The target is an antibiotic biosynthesis monooxygenase from Alphaproteobacteria, or possibly one domain of it: MTVARVILINVPEENAIEAERVWKAQCAPLMARQQGCRSEKLMKSLDRPGLYISYAEWDSLEDIDRYRESTDHESIQSETRALQGARAVVWCYQIID

The starting design is a 63-residue minibinder: GYEDFNPEEKEMYDSLMRKAAENPGMESDDVFAMMQYIESAPEEKKERLNLVLDLFQEIYGEV

The two are predicted to dock like this:
Amino acid sequence: MTVARVILINVPEENAIEAERVWKAQCAPLMARQQGCRSEKLMKSLDRPGLYISYAEWDSLEDIDRYRESTDHESIQSETRALQGARAVVWCYQIID
Amino acid sequence: GYEDFNPEEKEMYDSLMRKAAENPGMESDDVFAMMQYIESAPEEKKERLNLVLDLFQEIYGEV
């Protein structure tokens, strides 16, 4: 069962460029190397400044749970908490084909 | 921190913490609802409300 892990990210507009830099340099590479992570893409909203989605496809919820307990996830959490005013919410979806 | 909050802010934080404890796995919904509440709040209150949400997310935040 392929799982989509969707992160809605909202960053104050004045911090958006820095948030993009941190995500691309330090967060995305750690996610992409996780067992079971097939892909990750950061999408910038064309409608609302400072709004992003990280869209990742995973092999299973078990792989996601392992990631959530990993030191790489702790590192990503630490980097994103340093981004002033950033908000993130996570939802997981089953891809219906 | 929490000790710097006024009584209304403390109650809001405590309410978020209770909801998360009572409904494991629903923390993203709680964060999202709080984000929407802050967006509609009076501008002079937004800074303090964001501090409340910041403290909550130190425990229940996730990416």

The site spans the target's strand residues R5 to N10 and R87 to W91, the loop residue A86, and a helical stretch from Y67 to R81. The binder's second helix lies against target L8, V89 and W91, its third helix meets target R87, and its tail reaches target R5, R68 and their helical neighbours. All structures and binding effects here are computed, and none is measured. Each mutant is compared with the reference, the best design up to that point, and every replacement is in the binder.

Does Q57→I tend to improve or spoil predicted binding? It spoils it badly. Q57, in the third helix, hydrogen-bonds to target R87, whereas the mutant has no reliable placement on the target. Isoleucine's lack of a polar group may be the cause.

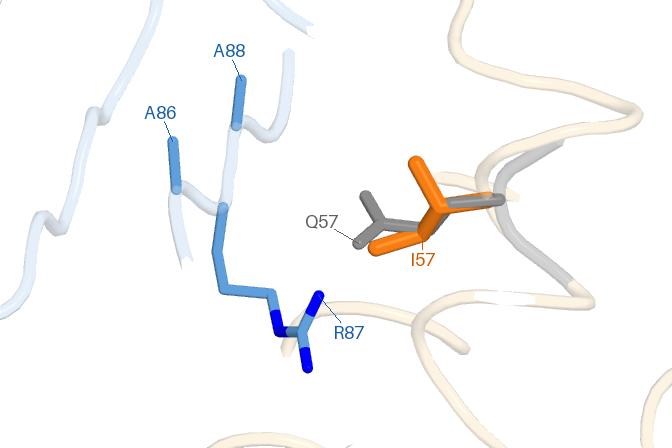
Q57→I laid onto the reference pose near target A86, R87 and A88, with the old side chain gray, the new one orange and target residues blue. Here and below, any dashes link polar atoms that lie close in one sampled model; the text counts only contacts that most of the models share.

Is predicted binding preserved, improved or reduced following V31→I? Improved, and this mutant becomes the reference. Both side chains rest on target V89 from the second helix, and the extra carbon probably fills that nonpolar contact better. Binder Q57 also moves its hydrogen bond from target R87 to the backbone of A86, while binder V63 loses some packing.

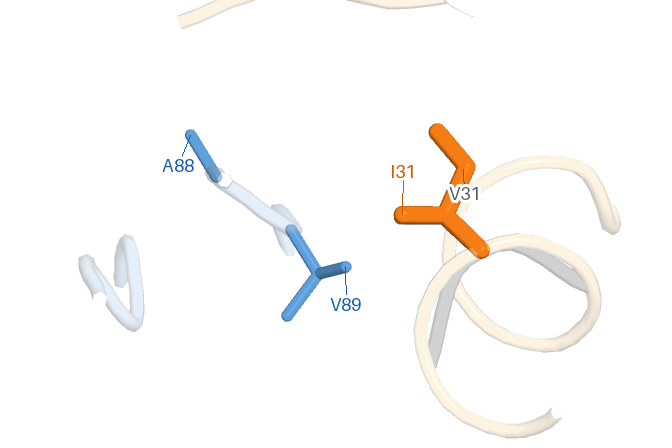
V31→I beside target A88 and V89.

For modelled binding, is D54→E an upgrade or a downgrade? A large downgrade. D54, in the third helix, forms a salt bridge with target R87, but the mutant finds no convincing pose. The charge is unchanged, so the shorter reach of aspartate seems to matter.

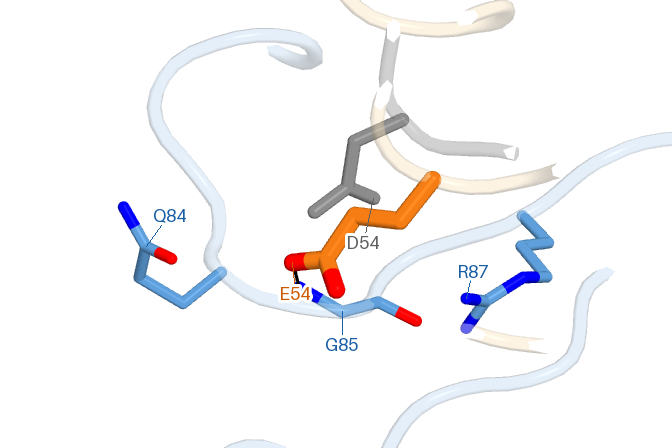
D54→E with target Q84, G85 and R87.

Does N50→G + L53→K help or harm predicted binding? It harms it greatly, leaving no dependable model of the complex. In the reference, N50 hydrogen-bonds to target R87 and L53 lies against it. Glycine removes an amide and may loosen the third helix, while lysine brings positive charge near an arginine. Either could be responsible.

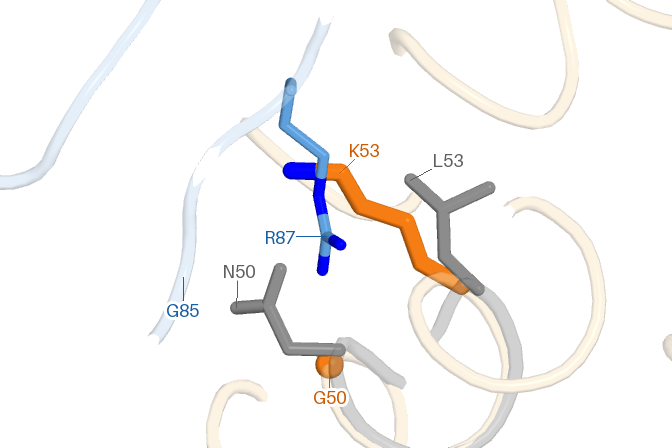
N50→G + L53→K laid onto the reference pose near target G85 and R87.

After M35→F + Q57→L + E62→L, is computed binding preserved, improved or reduced? Sharply reduced, with the pose left uncertain. M35 and Q57 had touched target R87, Q57 had bonded to the target's A86 backbone, and E62 had paired with target R68. Losing both polar anchors is a plausible cause, though the bulkier F35 may contribute.

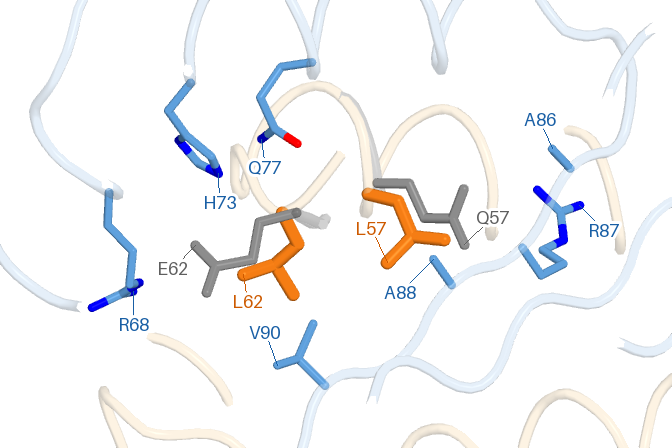
The Q57→L and E62→L replacements laid onto the reference pose near target R68, H73, A86 and R87.

Is E47→P + E62→D a predicted upgrade or downgrade? An upgrade, and both replacements carry forward. Position 47, in the third helix, has no lasting target contact either way. In the tail, E62 paired only with target R68, whereas D62 bridges R5 and R68, hydrogen-bonds to H73 and touches V90. Binder V63 regains its packing on target Q77 and T80. The shorter acid appears to suit this basic patch, although the proline's share is unknown.

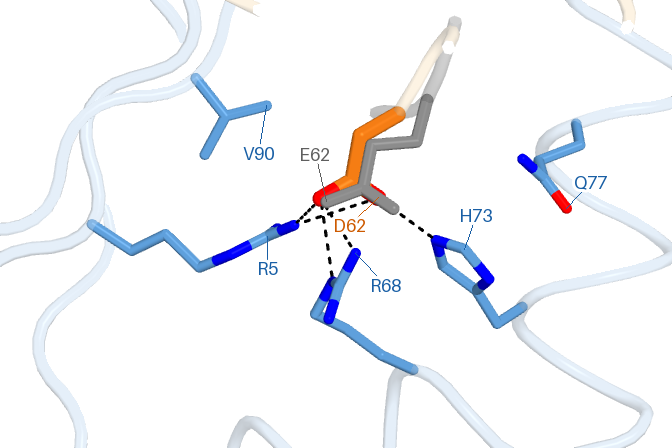
E62→D among target R5, R68, H73, Q77 and V90.

Does Q57→E + D62→Q tend to improve or spoil modelled binding? It spoils it severely. E57 gains a salt bridge to target R87 but gives up the bond to the A86 backbone. Q62 has only a hydrogen bond to target R68 where aspartate had its whole network. The new charge pair apparently cannot cover these losses.

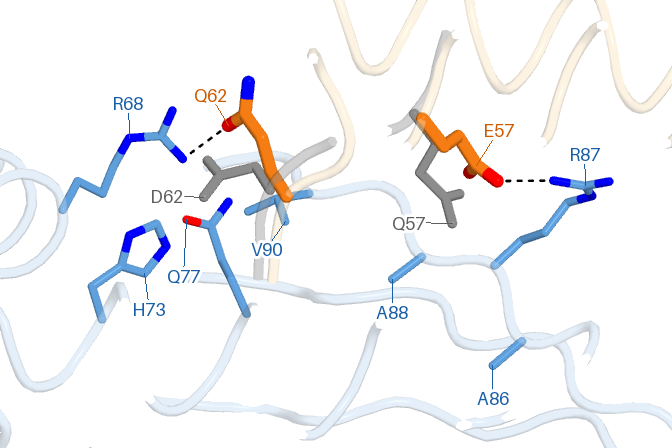
Q57→E + D62→Q with target R68, H73, A86 and R87.

Following L53→R, is predicted binding preserved, improved or reduced? Greatly reduced, and the binder has no well-defined position. Leucine offers target R87 a compact, uncharged surface. Arginine is longer and may also repel it.

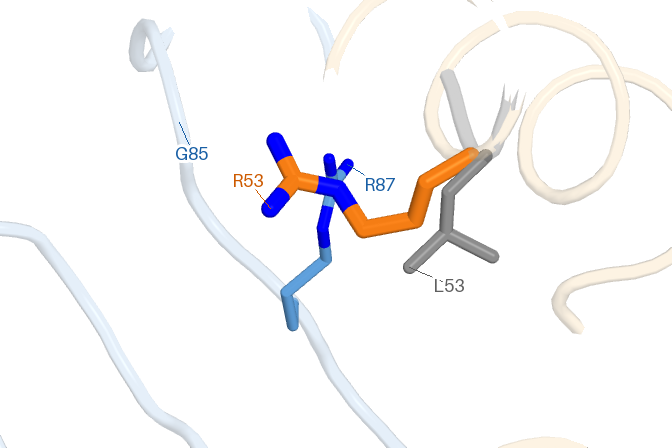
L53→R laid onto the reference pose near target G85 and R87.

For computed binding, is E58→Y + G61→N an upgrade or a downgrade? Neither; it is a sideways move, and the reference stays. Y58, in the third helix, keeps the packing on target R81 and adds a hydrogen bond through its own backbone. N61, in the tail, adds contacts with target Q77, T80 and R81. Binder D62 and V63 lose their bonds to target H73, which may offset the gains.

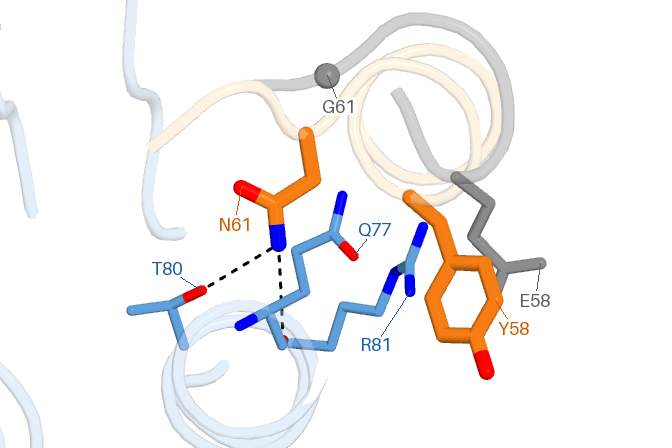
E58→Y + G61→N beside target Q77, T80 and R81.

Does S28→H help or harm predicted binding? It harms it greatly. Like serine, histidine in this second-helix position touches target V89 and V90 and bonds to the V90 backbone, so the local contacts do not explain the drop. The larger ring may shift the binder, since binder Q57 loses its bond to target A86 and the tail loosens at target Y67 and R68.

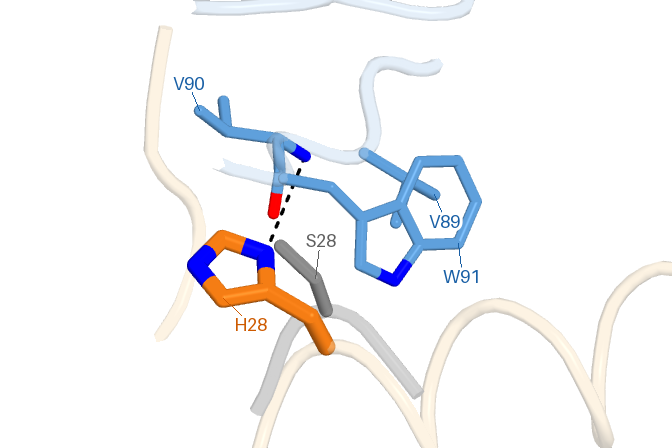
S28→H against target V89, V90 and W91.

With Q57→E alone, is modelled binding preserved, improved or reduced? Heavily reduced, with no trustworthy pose. Glutamine's amide can donate a hydrogen bond to a backbone carbonyl such as that of target A86. Glutamate and isoleucine cannot, which suggests that the position needs a donor.

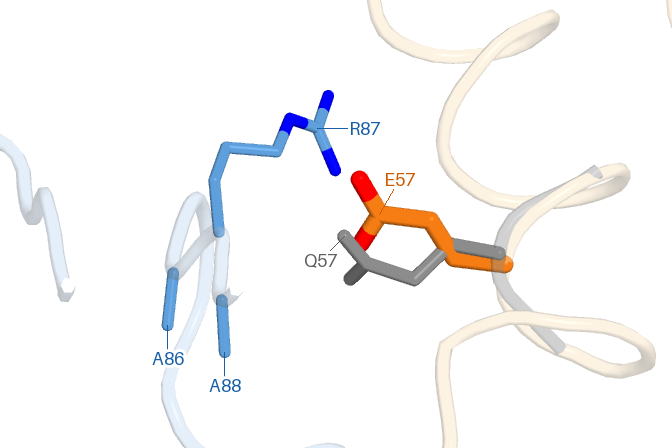
Q57→E laid onto the reference pose near target A86, R87 and A88.

Is F5→L a predicted upgrade or downgrade? Neither, so the reference is unchanged. This loop position near the binder's start makes no persistent target contact with either side chain, and binder D62 merely loses its packing on target R68.

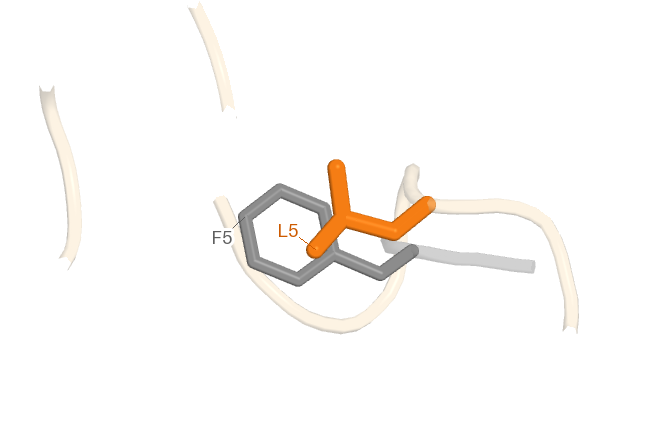
F5→L, with no target residue close enough to draw.

Does G61→Q tend to improve or spoil computed binding? It seems to do neither and is not kept. The backbone bond to target Q77 survives, and glutamine adds a contact with target T80. A bond made through the backbone may explain why this position accepts different side chains.

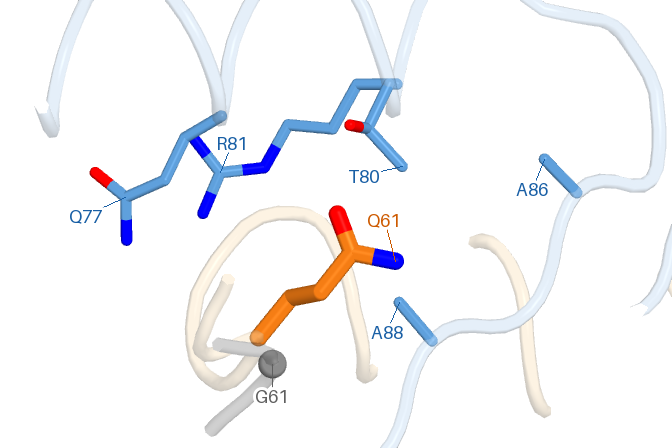
G61→Q near target Q77, T80 and R81.

Is predicted binding preserved, improved or reduced following F5→L + D30→M + E58→Y? Improved, and all three enter the reference. Neither position 5 nor position 30, in the second helix, holds a contact with the target before or after. Y58 again packs on target R81 and adds a backbone bond to it, while binder Q57 gains a bond to the target's A88 backbone. F5→L was neutral alone and E58→Y was part of a neutral pair, so D30→M or the combination may matter, but no mutant separates them.

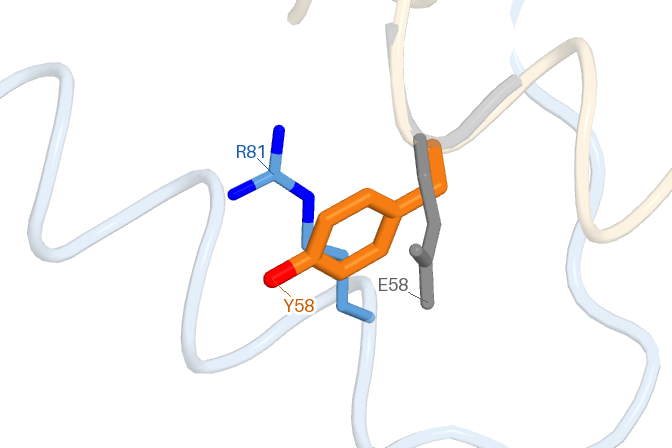
The E58→Y replacement beside target R81.

For modelled binding, is D62→N an upgrade or a downgrade? A downgrade. Asparagine keeps the hydrogen bond to target H73 and reaches R5 through its backbone, but both salt bridges disappear. Because the two side chains are nearly the same size, the negative charge looks important here.

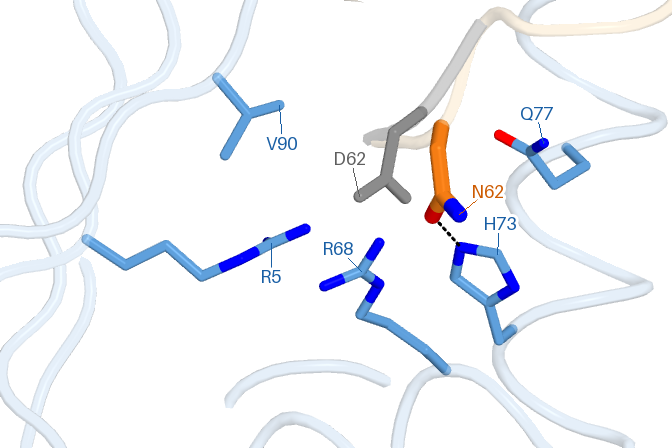
D62→N among target R5, R68, H73, Q77 and V90.

Does S28→T + N50→Q + L53→E help or harm predicted binding? It harms it severely, and no credible pose emerges. Threonine adds a branch where serine meets the target's V90 backbone, glutamine lengthens the amide that bonded to target R87, and glutamate puts charge where leucine lay against that arginine. The blame cannot be divided among them.

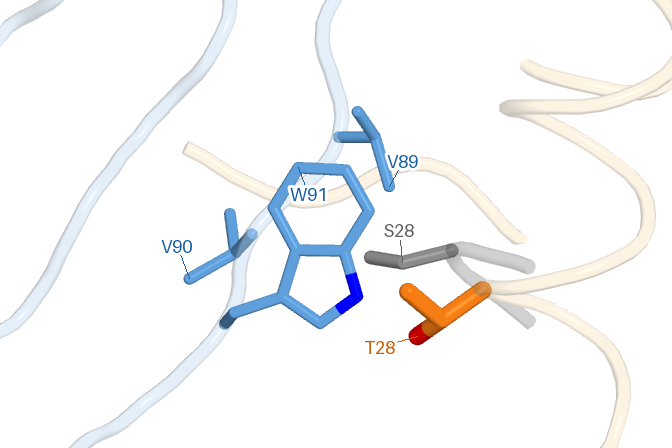
The S28→T replacement with target V89, V90 and W91.

After E39→H + D54→G, is computed binding preserved, improved or reduced? Reduced. H39, in the second helix, picks up a contact with target R48 that glutamate lacked, but G54 only grazes target R87. The missing salt bridge is a likely cause, though not an isolated one, and binder D29 also loses its bond to target W91.

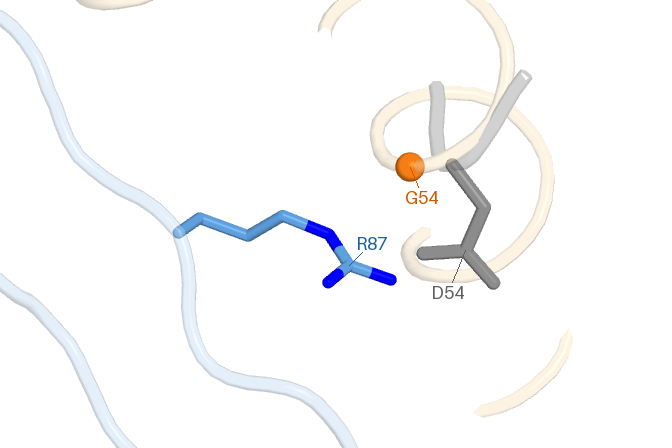
The D54→G replacement beside target R87.

Is L53→F a predicted upgrade or downgrade? A large downgrade. The ring hardly reaches target R87, where leucine sat snugly. Binder M35 gains contacts, but S28 and F32 come away from target V89, and D29 from W91. Leucine's shape therefore seems to count as well as its nonpolar character.

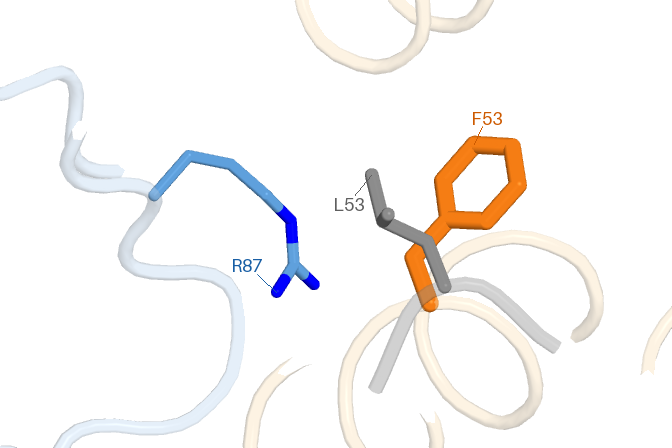
L53→F beside target R87.

The best design carries F5→L + D30→M + V31→I + E47→P + E58→Y + E62→D. It is predicted to bind far better than the start, with a confidently modelled interface: GYEDLNPEEKEMYDSLMRKAAENPGMESDMIFAMMQYIESAPEEKKPRLNLVLDLFQYIYGDV

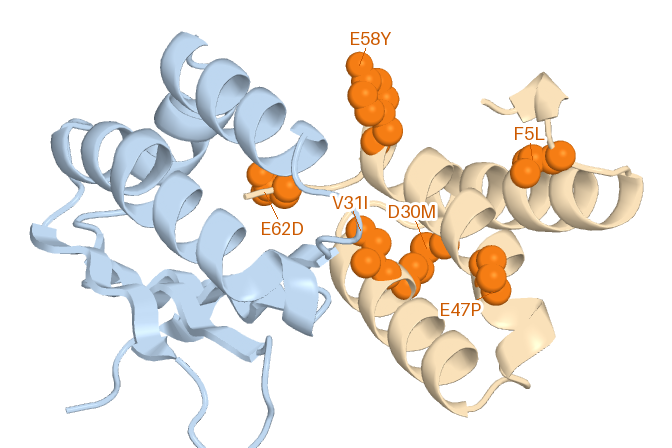
The final complex, with the target pale blue, the binder pale orange and side chains that differ from the start as orange spheres.

Along the target's L8, V89 and W91, the predictions favor nonpolar packing from binder I31 and F32, flanked by a small S28 bonding to the target's V90 backbone and D29 bonding to W91. Around target R87 they favor a closely fitted set of binder side chains: M35 and L53 for packing, an amide at N50, a short acid at D54, and Q57 to bond with the neighbouring target backbone. In the tail they favor aspartate at 62, between target R5 and R68, with binder V63 resting on target I76, Q77 and T80. Binder positions 5, 58 and 61 appear more forgiving.

The changes to avoid, by these predictions, are a bulky residue at 28, charge or an aromatic ring at 53, a longer or absent acid at 54, loss of the amide at 57, and loss of the negative charge at 62.